The target was a YCII-related domain-containing protein from Dothideomycetes.

Target sequence: MADSKQQWLCILPDGAGKLEKRMEVRPQHLEGVKPKFASGLVTMGGATLDEPVKEGEPMKINGSAMIVEADSEAEVKKLIESDIYYTTGVWDANKVQILPFKAAVWKGR

Starting nanobody (VHH) binder, numbered sequentially along the chain: EVQLVESGGGVVQPGGSLRLSCVASRIIRRIGVMAWYRQTPGNQRDWLATISRSGNTNYADSVKGRFTVSRDNAKNTVYLQMNSLRPEDTALYYCRDLMRGYWGQGTLVTVSS

Folding the sequences together gives this model.
């Protein structure tokens, strides 16, 4: 597994009742993530769910998870705090988790 | 089965207007948060506008002031009013149900003289 920069696992629960607001601003969130993914700053991003996706039903998203490459936790925190999910209150700021991460195995999609 | 159907695309001259419609099938029952995207060949789909169930709207900078998204919940329909069209607006236009992840089939808009 490549190990050129410190990775950080970010677990970003949504606040209570935020699903509709999340979906309202999700296109803007994804536009903000695109350049970060292209540059390698964000190497994985996705939604966490209350249950697996069921065809035909709204997704029961309850938060986000990301892997970020950065030199410090402070850099990671700035990235999180600049995200529209953070600035609009979709993510619960009191439940943000930023964990130093060392990948052991990785299989791309 | 098709859950979202766009219509209203066509050929217009620069400066012209078009109104796109997106009708959700009865299987969806009530549309939630809906969005419009467009795509040119060889590129990813670009987000244009979003409308929430309560009518709150958001727009990409490239279309702000020229495009207006609206909804008619009784008809399970969202609209995209496109004014002051430019050749660079030529694309396949899609609506999307953001809650369910559904895409429509697309409707082609061509802006040329």

All structures and binding changes here were computed predictions, not experimental observations.

## Design 1: L98V

The binder's L98, in CDR3, rested against P27 in a target helix and was changed to valine. The predicted affinity of L98V came out behind that of the starting binder. No reliable binding pose emerged. Valine is a carbon shorter than leucine and may have lacked the reach to cover this nonpolar spot. The starting binder remained the working design.

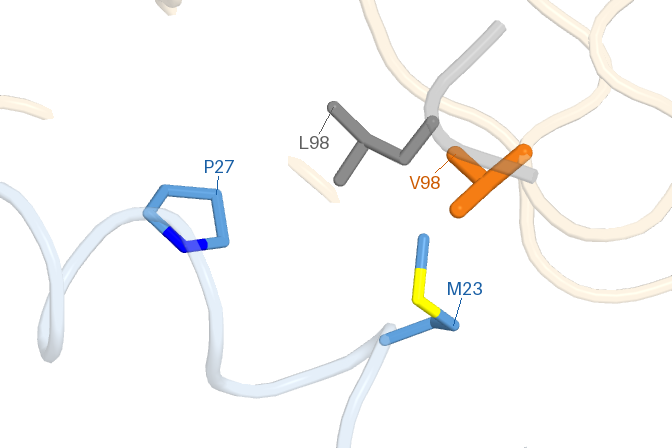
L98V near target M23 and P27, with the old side chain in gray, the new one in orange and target residues in blue. Only one of the repeated predictions is pictured each time, with dashes for its possible hydrogen bonds; the text counts only contacts that most of the models share.

## Design 2: T50P

Proline replaced the binder's T50, a CDR2 residue lying against target E24. Against the working design, T50P lost on predicted affinity. P50 still touched E24, so the contacts did not explain the loss. Proline restricts the backbone and has no amide hydrogen, which may have strained the strand. The edit was dropped.

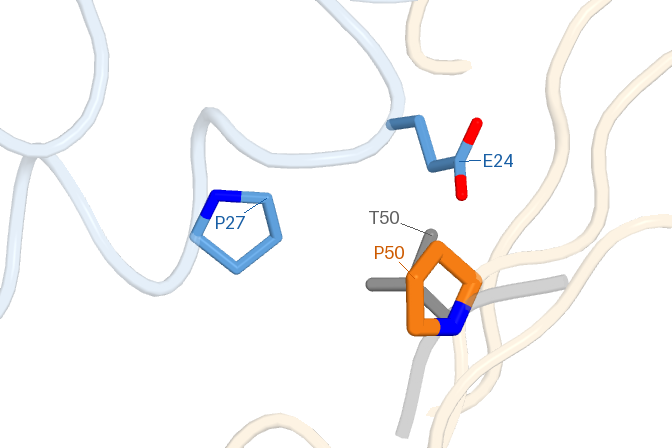
T50P with target E24 and P27.

## Design 3: R53S/M99Y

In CDR2, the binder's R53 packed against target E20 and formed a salt bridge with it. In CDR3, M99 nestled against target L19, M23 and P58 and made a backbone-to-backbone hydrogen bond with target M59. With R53S/M99Y engineered in, the binder was predicted to be a tighter partner.

S53 traded the salt bridge for hydrogen bonds to E20, involving backbone as well as side chain. Y99 kept the methionine's contacts and added its own hydrogen bond to E20. Tyrosine plausibly suited a site with nonpolar walls and an acidic edge, although the gain could not be divided between the edits. Both were carried into the new working design.

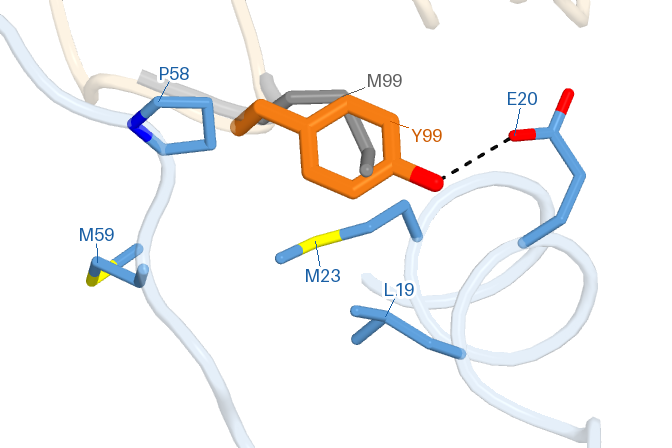
M99Y with target L19, E20, M23, P58 and M59.

## Design 4: V33Q/N58Y

The binder's V33, in CDR1, sat against target M23, while its N58, in CDR2, only grazed target E24 and Q28. The predictions made V33Q/N58Y a heavy loser for binding, and the complex had no dependable pose. One edit put a polar group beside a methionine and the other added a bulky ring, but this design alone could not show which mattered. Neither was kept.

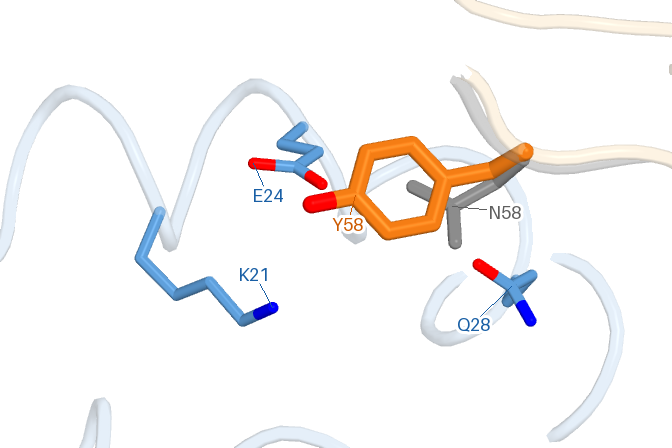
N58Y, overlaid on the earlier design's pose, with target K21, E24 and Q28.

## Design 5: L98F

The binder's L98, in contact with target P27, became phenylalanine. L98F was predicted to be a much weaker binder than the working design. It could not be placed on the target with confidence. Since valine had also lost, being hydrophobic was evidently not enough here, and the rigid ring was probably too large for the space. L98 stayed.

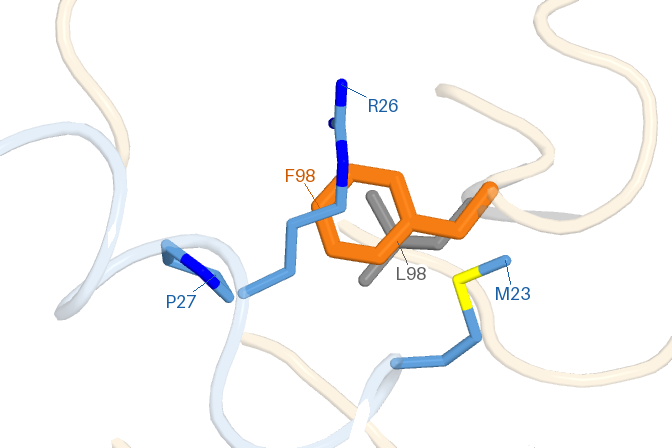
L98F with target M23, R26 and P27.

## Design 6: V33Q

The binder's V33, which leaned on target M23, was changed to glutamine with no other edit. Following V33Q, the target was predicted to be bound far worse than by the working design. Again there was no trustworthy pose. A longer, polar side chain seemed a poor substitute for a compact hydrophobic one beside M23. This edit, which was discarded, was enough to account for the loss in design 4, leaving the effect of N58Y unknown.

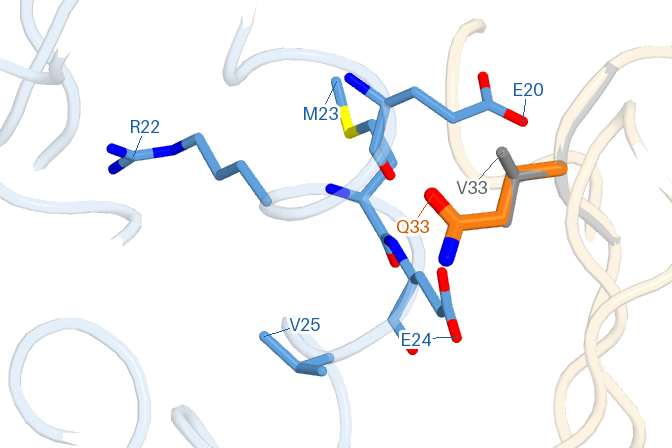
V33Q, overlaid on the earlier design's pose, with target E20, R22, M23, E24 and V25.

## Design 7: Y99K

Lysine replaced the binder's Y99, which packed against target L19, M23 and P58 and hydrogen-bonded to E20 and the M59 backbone. The computed affinity of Y99K came out far behind that of the working design. No convincing pose was found. Although lysine could in principle pair with E20, placing a charge among these nonpolar residues was probably costly, and the ring's broad packing surface was gone. Y99 was retained.

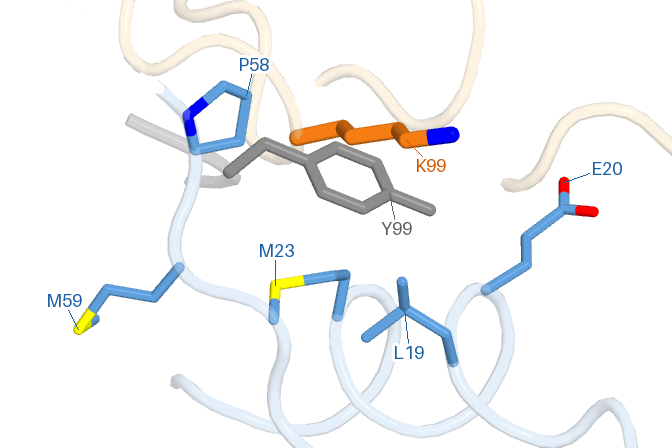
Y99K with target L19, E20, M23, P58 and M59.

## Design 8: S53D

The binder's S53, hydrogen-bonded to target E20, became aspartate. Against the working design, S53D lost on predicted affinity. D53 touched E20 and kept the backbone hydrogen bond, but brought a negative charge close to it. The binder's S54 picked up hydrogen bonds to E20, while its Y99 lost that link. Repulsion between the acids likely disturbed the bonding around E20, and the edit was not kept.

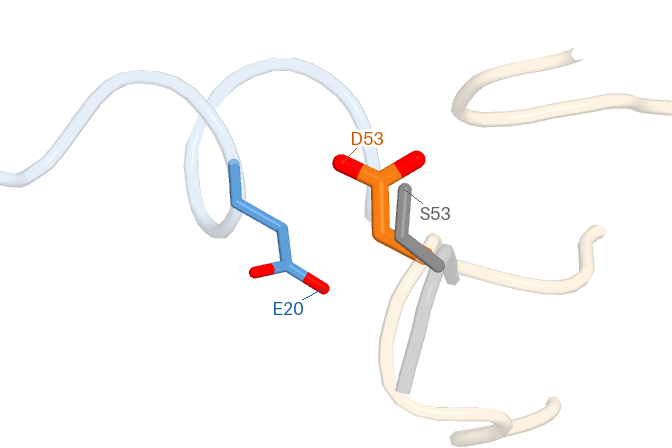
S53D with target E20.

## Design 9: V33N

Asparagine took the place of the binder's V33, the residue against target M23. With V33N built in, the binder was predicted to be a far looser partner. Its pose was uncertain. Asparagine is close to valine in size, so this result suggested that polarity, more than length alone, had been the trouble with glutamine. V33 stayed.

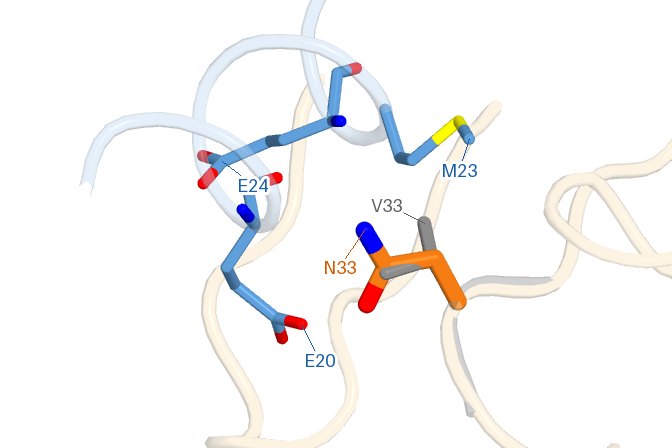
V33N, overlaid on the earlier design's pose, with target E20, M23 and E24.

## Design 10: T50I/Y99H

The binder's T50 lay against target E24. Its Y99 packed against target L19, M23 and P58, with hydrogen bonds to E20 and the M59 backbone. T50I/Y99H was a predicted loser for binding by a wide margin, and no pose could be trusted. Isoleucine removed a hydroxyl near an acid, while histidine offered a smaller, more polar ring than tyrosine. Either or both could have been responsible, and both were dropped.

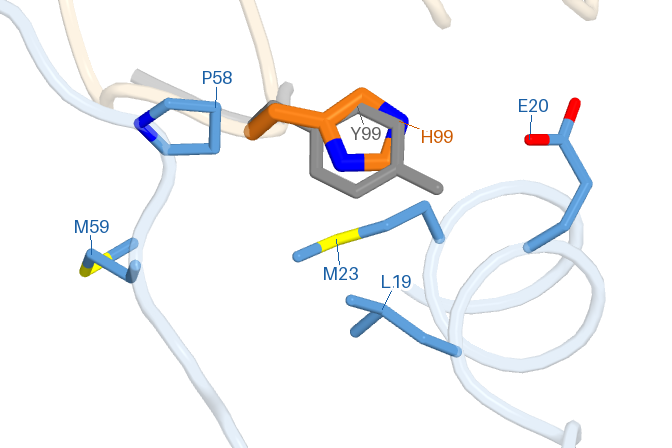
Y99H with target L19, E20, M23, P58 and M59.

## Design 11: G101E

The binder's G101, in CDR3, had no stable contact with the target and was changed to glutamate. G101E was predicted to be a stronger binder than the working design. E101 formed a salt bridge with target R26 and packed against target M59. The side chain appeared to use previously empty space, pairing its carboxylate with the helix arginine while touching the neighboring loop. The working design became R53S/M99Y/G101E.

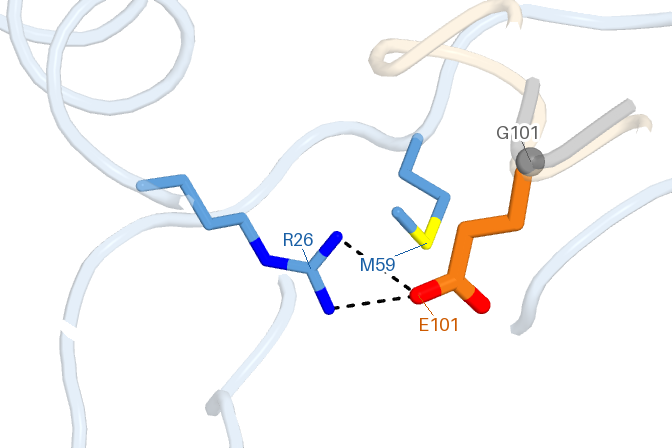
G101E with target R26 and M59.

## Design 12: Y99I

Isoleucine replaced the binder's Y99, which spanned target L19, M23 and P58 and hydrogen-bonded to E20 and the M59 backbone. Following Y99I, the target was expected to be bound far worse than by the working design.

I99 touched only E20 and M23, having lost L19 and the target loop. The rest of the binder shifted too: V33 moved from target M23 to E20 and E24, S53 lost its backbone bond to E20, and N58 exchanged a hydrogen bond to E24 for packing on Q28. A short, branched side chain apparently could not bridge helix and loop as methionine and tyrosine had. The edit was rejected.

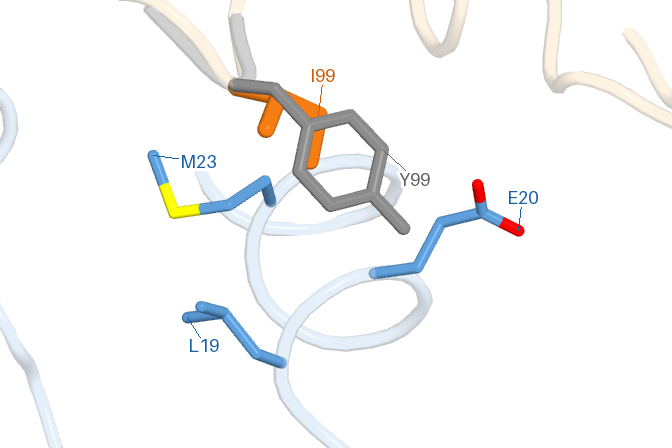
Y99I, with the old binder overlaid on the new pose, beside target L19, E20 and M23.

## Design 13: L98N/Y99F

In the working design, L98 covered target M23 and P27. The adjacent Y99 packed against target L19, M23 and P58 and bonded to E20 and the M59 backbone. The predicted affinity of L98N/Y99F came out far behind.

N98 hydrogen-bonded to the M23 backbone but gave up the leucine's packing. F99 kept the tyrosine's contacts except the hydrogen bond to E20, and the binder's V33 gained contact with E20. The new polar bond apparently did not repay these losses, though the share of each edit was unresolved. Neither was carried forward.

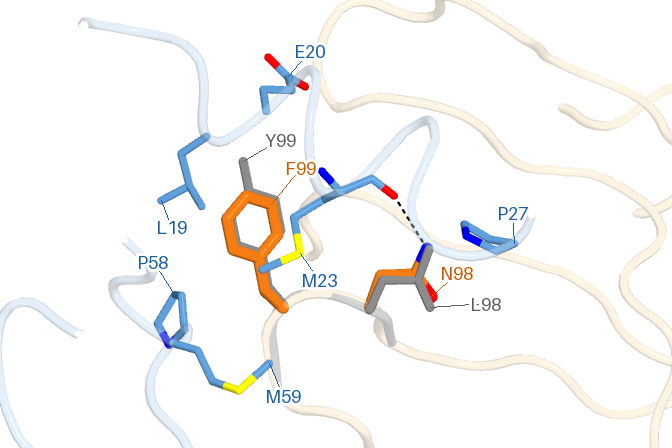
L98N/Y99F with target L19, E20, M23, P27, P58 and M59.

## Design 14: E101S

The binder's E101, salt-bridged to target R26 and packed against M59, became serine. Against the working design, E101S lost on computed affinity. Like the original glycine, S101 made no lasting target contact. Elsewhere in the binder, N58 lost its bond to target E24 and R100 its packing on G56, while V33 gained contact with E20. The position seemed to need glutamate's reach and charge, and E101 stayed.

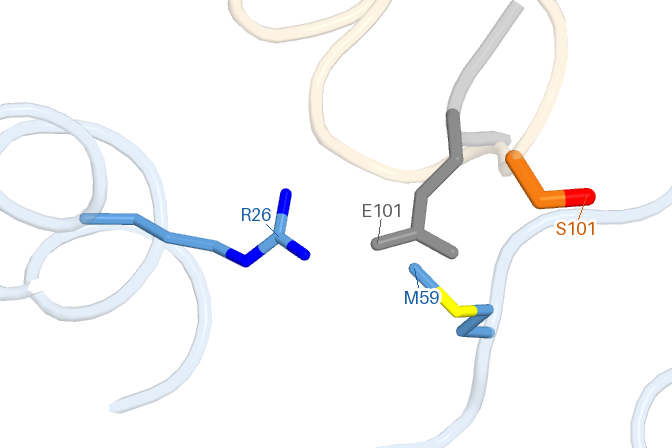
E101S with target R26 and M59.

## Design 15: Y99V

Valine replaced the binder's Y99, which contacted target L19, E20, M23, P58 and the M59 backbone. With Y99V introduced, the binder was modelled as a far looser partner. V99 reached only M23, and the binder's V33, S53 and N58 rearranged as they had with isoleucine. The repeated shift suggested that a long side chain at 99 helped set the position of the whole binder. Y99 was kept.

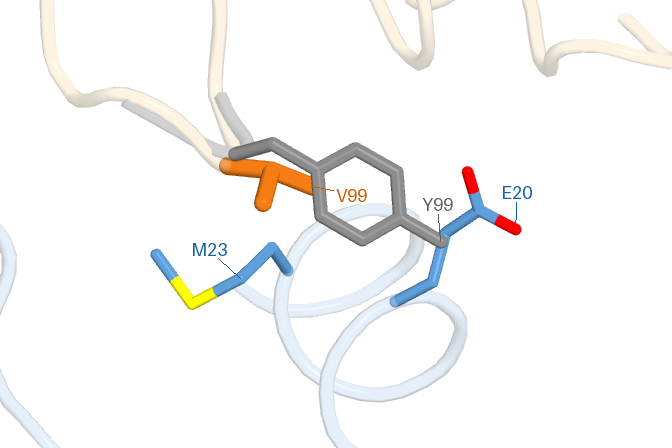
Y99V, with the old binder overlaid on the new pose, beside target E20 and M23.

## Design 16: Y99F

This edit removed only the hydroxyl of the binder's Y99, the group that bonded to target E20 while the ring sat against L19, M23 and P58. Y99F was a predicted loser for binding. F99 preserved the packing and the backbone bond to target M59, so the missing E20 bond was the likely cost. The loss was smaller than in design 13, which implied that L98N had done harm of its own there. The working design was unchanged.

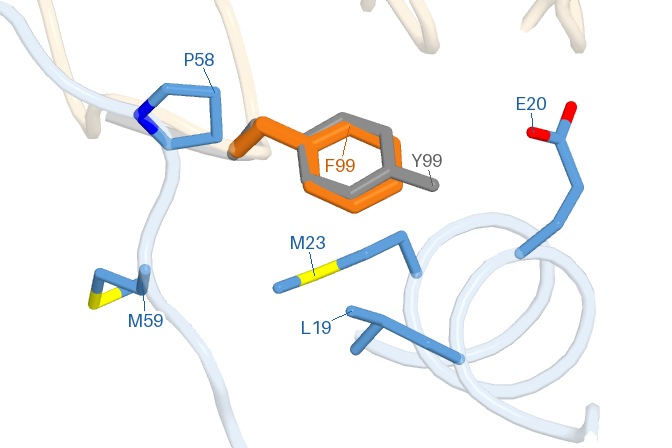
Y99F with target L19, E20, M23, P58 and M59.

## Design 17: R100F

The binder's R100, in CDR3, lay along target G56 and P58 and hydrogen-bonded to the G56 backbone. R100F was about the same as the working design in predicted binding. F100 packed against G56, E57 and P58, but both this position and the binder's Y102 lost their bonds to G56, and its N58 lost the bond to target E24. Broader packing may have offset the missing polar contacts. R100 was retained.

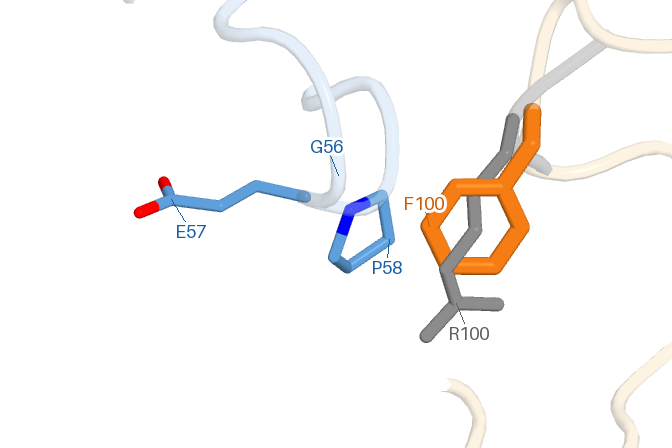
R100F with target G56, E57 and P58.

## Design 18: L98I

The binder's L98, against target M23 and P27, was changed to its isomer isoleucine. Following L98I, the target was predicted to be bound better than by the working design.

I98 kept both contacts and added packing on target R26. The binder's V33 gained contact with target E24 and its framework W47 with E31, while its R96 no longer sat close to the like-charged R26. Isoleucine branches near the backbone as valine does but has leucine's volume, a combination that seemed to seat it better on the helix. The edit was kept.

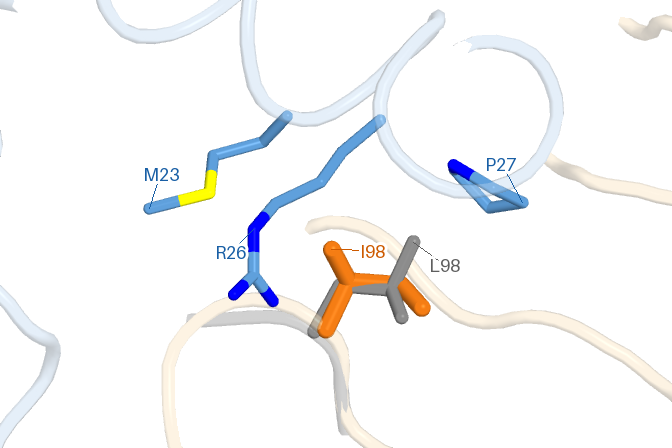
L98I with target M23, R26 and P27.

## Final design

Design 18 was the best overall, carrying R53S/L98I/M99Y/G101E. It was predicted to bind far better than the starting nanobody, with a confidently modelled interface.

Final sequence: EVQLVESGGGVVQPGGSLRLSCVASRIIRRIGVMAWYRQTPGNQRDWLATISSSGNTNYADSVKGRFTVSRDNAKNTVYLQMNSLRPEDTALYYCRDIYREYWGQGTLVTVSS

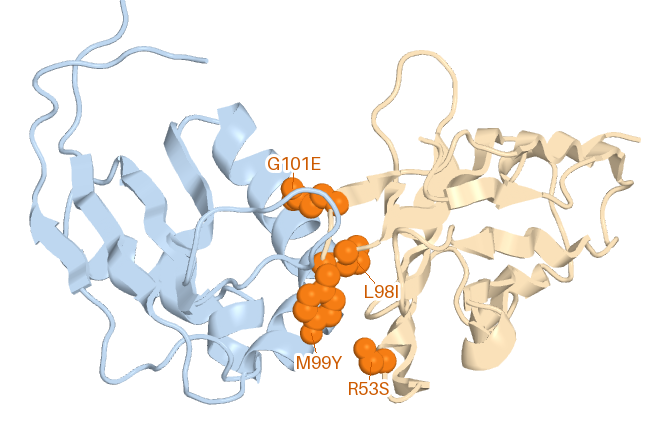
The whole final complex, with the target in pale blue, the binder in pale orange and the side chains changed from the start as orange spheres.

## What the target wanted

The predictions favored a binder whose CDR3 joined the target's helical surface around M23 to its E55–M59 loop. Tyrosine did best at binder position 99, packing against target L19, M23 and P58, bonding to E20 through its hydroxyl and pairing its backbone with M59. Position 98 favored a medium-sized aliphatic residue, isoleucine above leucine, over target M23, R26 and P27. The binder's small, nonpolar V33 completed the cover of M23.

Around this core, the predictions favored glutamate at binder position 101 to pair with target R26, and serine over aspartate at 53 beside target E20. Position 100 accepted either arginine or phenylalanine along the loop. In the final model, the binder's T50, S52 and N58 met target E24, its W47 lay on P27, Q28 and E31, its Q44 and R45 reached K34, and its Y102 held E55 and G56, although most of these were never varied alone.

The changes to avoid, by these predictions, were polar amides at binder positions 33 and probably 98, valine or phenylalanine at 98, proline at 50, a negative charge at 53 and a very short residue at 101. At 99, losing the hydroxyl was costly, and lysine or a short, branched side chain was far more so.